# Nanobody substitutions against an agglutinin C-terminal domain-containing protein

Target, an agglutinin C-terminal domain-containing protein from metagenomes: MGLIELSAMLQPLGLERAYLWDYNYWFISLIDWGKVLKDVCFGMPKYTVDKFDCENFAMLVSARVSERYHINTCGIAIGQSPMGEHGYNLLVTETNLIYFEPQTGEFISVDDGSYKAHTVLFG

Starting nanobody, numbered sequentially like the target: QVQLVESGGGLVQAGGSLRLSCAVSGRTASNYNIGWFRQAPGKEREFVAGISSNGGSTYVADSAKGRFTISRDNAKNSVYLQMDSLKPEDTALYYCAAARLISNPPELWSVLPDYWGQGTQVTVSS

Every structure and binding outcome here comes from computational prediction rather than measurement.

## Step 1: L108P

Variant L108P, modelled against the target, shows a large loss in affinity. The binder's Leu108, in CDR3, packs against the target's helical Leu30 and Ile31 and strand residue Phe107. With proline, no reliable complex emerges. Its short ring probably cannot fill this hydrophobic site and may distort the loop.

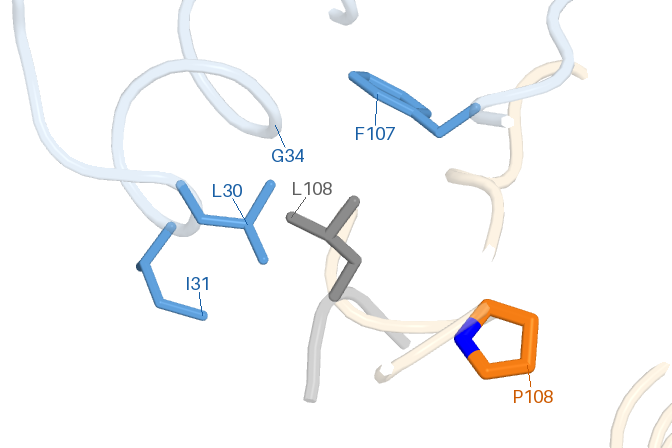
L108P overlaid on the earlier pose near target Leu30, Ile31 and Phe107, with the old side chain gray, the new one orange and target residues blue. Dashes in these pictures mark polar contacts in a single prediction; some don't hold up in repeat predictions, and the text doesn't count them.

## Step 2: I102V

In the I102V variant, the predicted interaction is strengthened. Like isoleucine, the binder's Val102 forms backbone hydrogen bonds with target Gly105 and Phe107 and rests against Glu106. Both side chains are β-branched, which suits pairing with a strand, and the unchanged contacts do not explain the gain. I102V enters the working design.

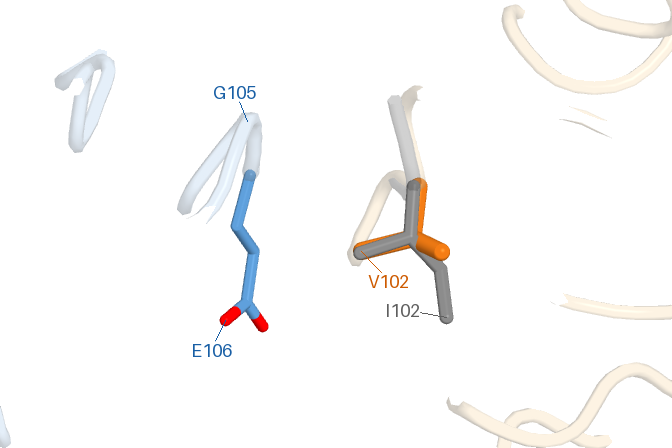
I102V beside target Gly105 and Glu106.

## Step 3: Y59G

Where Y59G is made, predicted affinity falls. The binder's Tyr59, in CDR2, hydrogen-bonds to target Glu106, whereas glycine makes no lasting contact. Losing that bond, perhaps along with some local rigidity, is a plausible cause. Tyr59 stays.

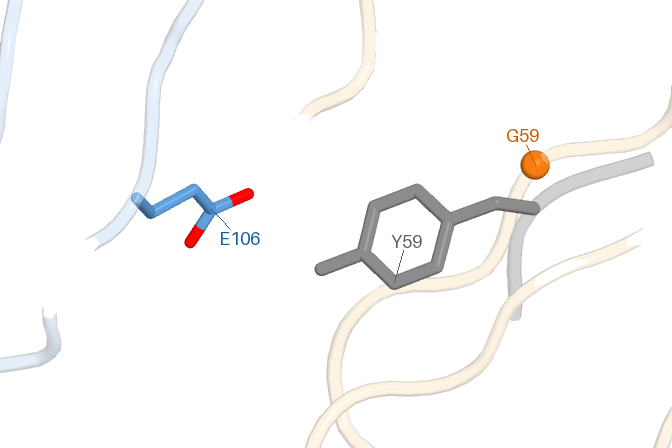
Y59G with target Glu106.

## Step 4: V111W

The model suggests that V111W leaves affinity far lower than before. The binder's Val111 lies against target Ile31, Gly34 and Lys35, and its backbone hydrogen-bonds to Lys38. Tryptophan yields no dependable binding mode. Gly34 lets a partner approach the helix closely, and an indole is probably too bulky for that fit. Val111 stays.

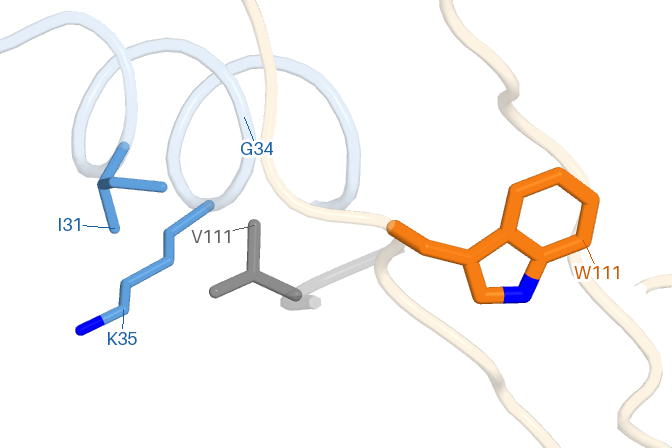
V111W overlaid on the earlier pose near target Ile31, Gly34 and Lys35.

## Step 5: L108Y

Our model estimates that L108Y sharply diminishes binding. The leucine's contacts with target Leu30, Ile31 and Phe107 give way to an uncertain placement of the binder. Tyrosine is large, flat and tipped with a hydroxyl. Taken with proline, it suggests that the site needs leucine's shape as well as its nonpolar character. The substitution is dropped.

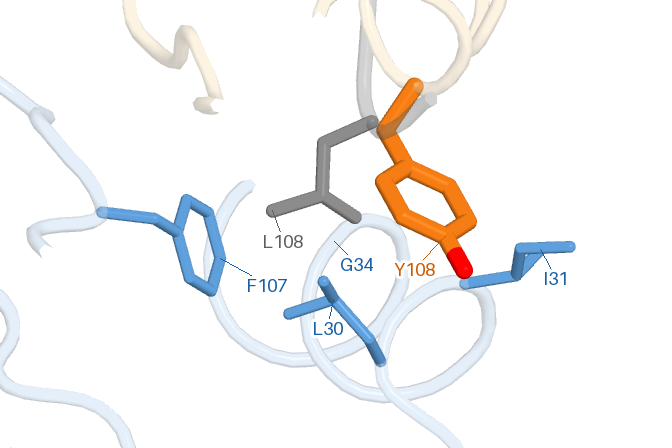
L108Y near target Leu30, Ile31 and Phe107.

## Step 6: L101W + P105Y

Variant L101W + P105Y shows essentially no change in predicted affinity. The binder's Leu101 touches target Leu37, Lys38, Phe100, Gly105 and Phe107; tryptophan trades Phe107 for Cys41. The binder's Pro105 touches target Ile98, while tyrosine instead meets Leu30 and Phe107 and hydrogen-bonds to the Ser109 backbone.

Elsewhere, binder Glu107 gains contact with target Ile31, and binder Leu112 gains a backbone hydrogen bond to Lys38. However, binder Tyr59 loses its bond to target Glu106, and binder Val102 loses both its Gly105 bond and its Glu106 contact. Gains and losses may cancel, and neither substitution is carried forward.

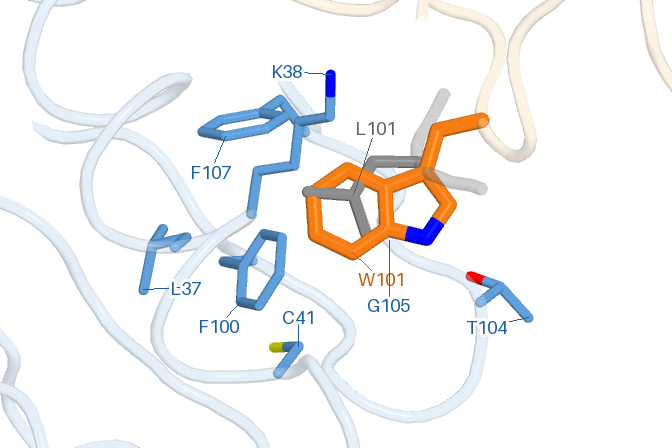
L101W among target Leu37, Lys38, Cys41, Phe100 and Phe107.

## Step 7: E107Y

In the E107Y variant, the computed interaction is greatly weakened. The binder's Glu107 leans on target Leu30, presumably through its methylene groups, leaving the carboxylate free to face water. With tyrosine, the model cannot settle on a complex. A rigid ring may fit poorly here, though one contact says little about so large a loss. Glu107 stays.

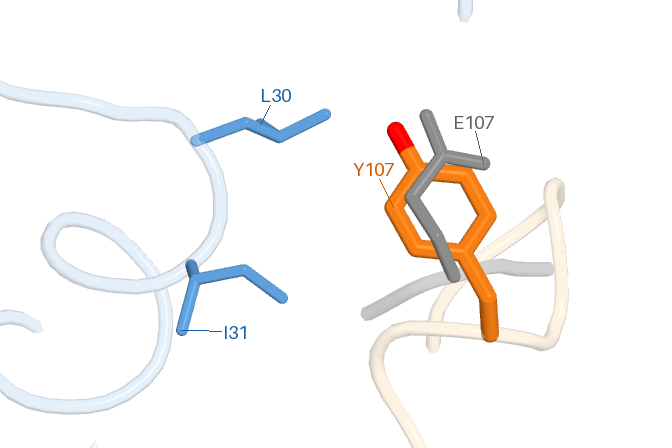
E107Y near target Leu30 and Ile31.

## Step 8: R100Q + V111E

Where R100Q + V111E is made, predicted affinity drops steeply. The binder's Arg100 only grazes target Thr104 and Gly105, while its Val111 sits snugly on the helix. The variant has no convincing bound arrangement. Burying a carboxylate near target Ile31 and Gly34 could be costly, but removing the arginine may also matter. Both substitutions are discarded.

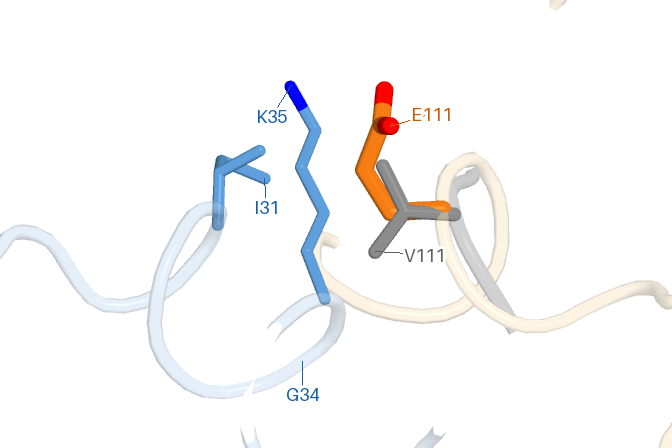
V111E near target Ile31, Gly34 and Lys35.

## Step 9: L108K

The model suggests that L108K leaves affinity much lower than before. Nothing reliable replaces the leucine's packing against target Leu30, Ile31 and Phe107. Lysine is unbranched and charged, so it probably matches neither the shape nor the chemistry of this site. Leu108 stays.

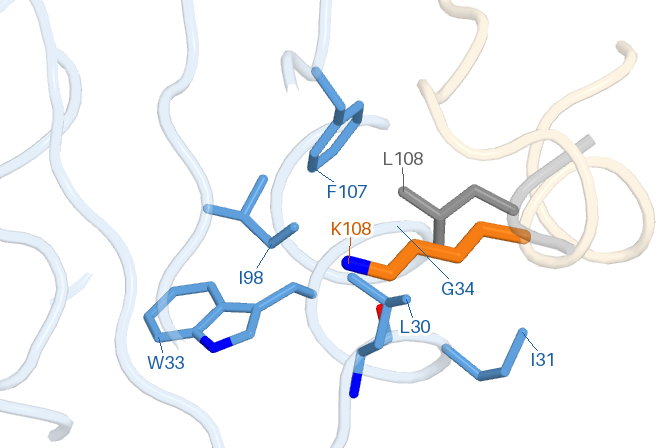
L108K overlaid on the earlier pose near target Leu30, Ile31, Trp33 and Phe107.

## Step 10: V111G

Our model estimates that V111G severely diminishes binding. Glycine removes the side chain that covers target Ile31, Gly34 and Lys35, and no well-defined complex remains. Since tryptophan also fares badly, the position appears to need a compact side chain that fills the space without crowding it. Val111 stays.

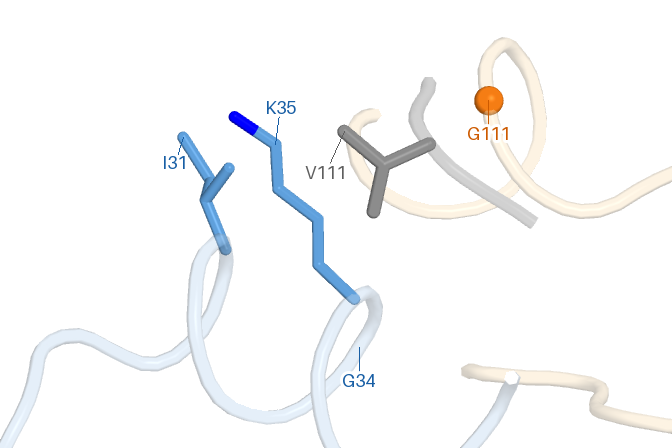
V111G near target Ile31, Gly34 and Lys35.

## Step 11: S103L + E107N

Variant S103L + E107N shows a large loss in predicted affinity. The binder's Ser103 touches target Phe107, and the binder's Glu107 touches target Leu30; the variant cannot be placed with confidence. Leucine may crowd the strand pairing, or the shorter, neutral asparagine may be a poor stand-in for glutamate. The two effects cannot be separated, and neither change is kept.

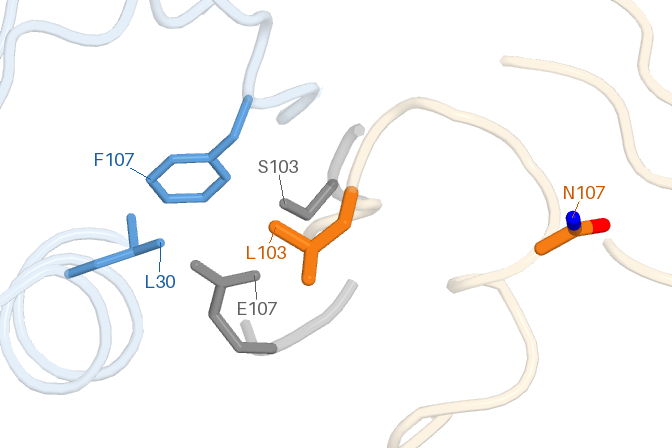
S103L + E107N near target Leu30 and Phe107.

## Step 12: Y59W + L108G

In the Y59W + L108G variant, the modelled interaction is much weaker. Tryptophan removes the hydroxyl-bearing side chain that bonds to target Glu106, and glycine removes the one packed against Leu30, Ile31 and Phe107. No trustworthy complex results. Earlier steps make the missing leucine the likelier cause, though this pair does not isolate it. The working design is unchanged.

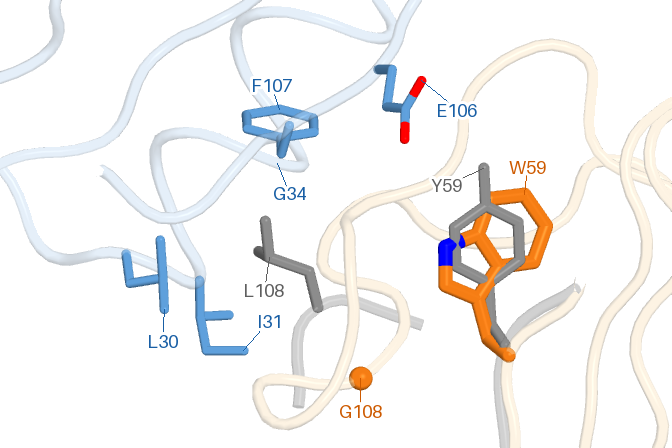
Y59W + L108G overlaid on the earlier pose near target Leu30, Ile31, Glu106 and Phe107.

## Step 13: N104D

Where N104D is made, predicted affinity climbs. The binder's Asn104 forms a backbone hydrogen bond with target Phe107 and also bonds to Asp112 in a target loop. Aspartate keeps the first bond but loses the second, placing two negative charges close together. These contacts do not explain the gain; aspartate might favor the local turn of CDR3. N104D joins the working design.

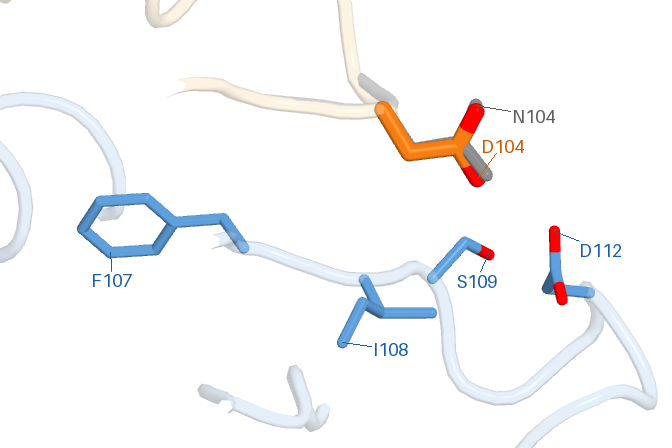
N104D near target Phe107, Ile108, Ser109 and Asp112.

## Step 14: P105F + P113A

The model suggests that P105F + P113A leaves affinity higher than before. In the working design, binder Pro105 touches only target Phe107, whereas phenylalanine spans Leu30, Ile98, Phe107, Ile108 and Ser109. Binder Ala113 keeps proline's backbone hydrogen bond to target Lys38.

Nearby, binder Asp104 gains contact with target Ile108 and a hydrogen bond to the Ser109 backbone. Binder Glu107 reaches target Ile31, while binder Leu101 loses touch with target Phe107. Broader coverage of a largely hydrophobic patch is a plausible explanation, although alanine may contribute too. Both substitutions are carried forward.

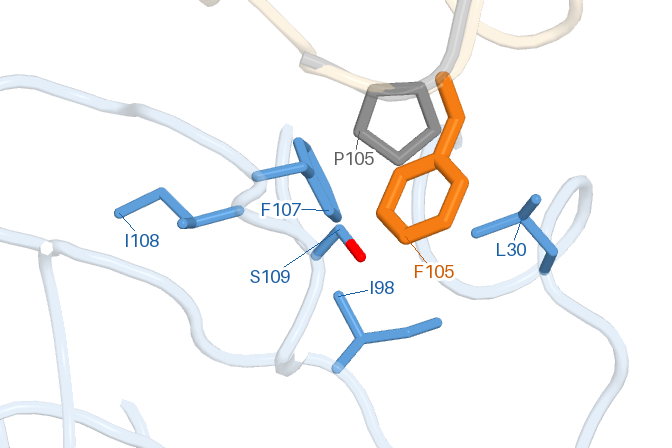
P105F against target Leu30, Ile98, Phe107, Ile108 and Ser109.

## Step 15: T28G + A99P

Our model estimates that T28G + A99P boosts binding. Neither binder position 28, in CDR1, nor position 99, in CDR3, makes persistent target contact before or after. The only interface change is that binder Leu101 regains target Phe107. The effect is presumably indirect, with proline perhaps stiffening the base of CDR3 or glycine letting CDR1 adjust. Both are kept.

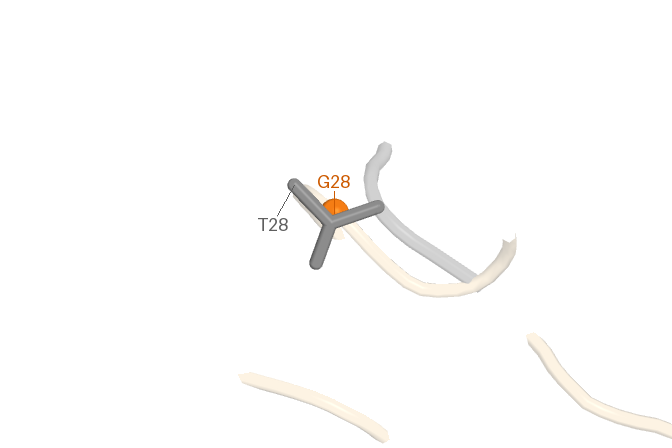
T28G, with no target residue close enough to be drawn.

## Step 16: F105T + L108F

Variant F105T + L108F shows a large loss in computed affinity. The binder's Phe105 and Leu108 both press on target Leu30 and Phe107, and replacing them leaves no credible complex. Threonine probably covers too little of the patch, while phenylalanine may misfit position 108 as tyrosine seems to. Either could be responsible, and both are dropped.

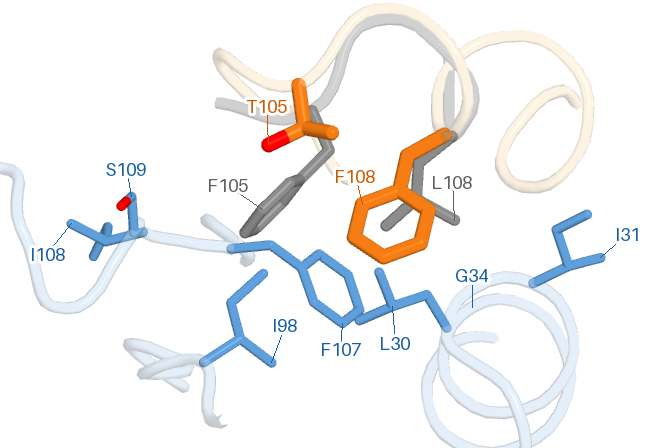
F105T + L108F near target Leu30, Ile31, Ile98 and Phe107.

## The resulting design

The best design carries T28G + A99P + I102V + N104D + P105F + P113A. It is predicted to bind far better than the starting nanobody, with a confidently modelled interface.

Its sequence: QVQLVESGGGLVQAGGSLRLSCAVSGRGASNYNIGWFRQAPGKEREFVAGISSNGGSTYVADSAKGRFTISRDNAKNSVYLQMDSLKPEDTALYYCAAPRLVSDFPELWSVLADYWGQGTQVTVSS

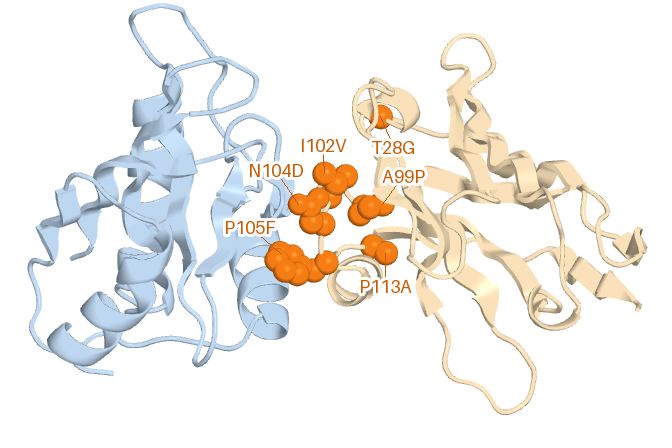
The final complex, with the target pale blue, the binder pale orange and side chains that differ from the start as orange spheres.

## What this target wants

The predictions favor a CDR3 that pairs with the target strand at Gly105 to Phe107 while covering the neighboring helical surface. Binder Val102 and Asp104 supply the backbone pairing. Valine is preferred to isoleucine and aspartate to asparagine, despite the nearby target Asp112.

Nonpolar side chains carry much of the remaining interface. The predictions favor binder Leu108 against target Leu30, Ile31 and Phe107, and the compact Val111 over target Gly34. Binder Leu101 bridges helix and strand, Phe105 spreads across the patch around target Ile98, and Leu112 touches target Gly34 and Phe107.

Among polar contacts, target Lys38 bonds to the binder backbone at Val111 and Ala113 and forms a salt bridge with binder Asp114. Binder Glu107 is worth retaining, as is Tyr59, although its bond to target Glu106 is not seen in the final model. Gly28 and Pro99 are favored as a pair, away from the interface.

The predictions argue against proline, tyrosine or lysine at binder position 108, tryptophan or glycine at 111, tyrosine at 107 and glycine at 59. Positions 108 and 111 look especially restrictive, since every variant that alters either is predicted to bind far worse.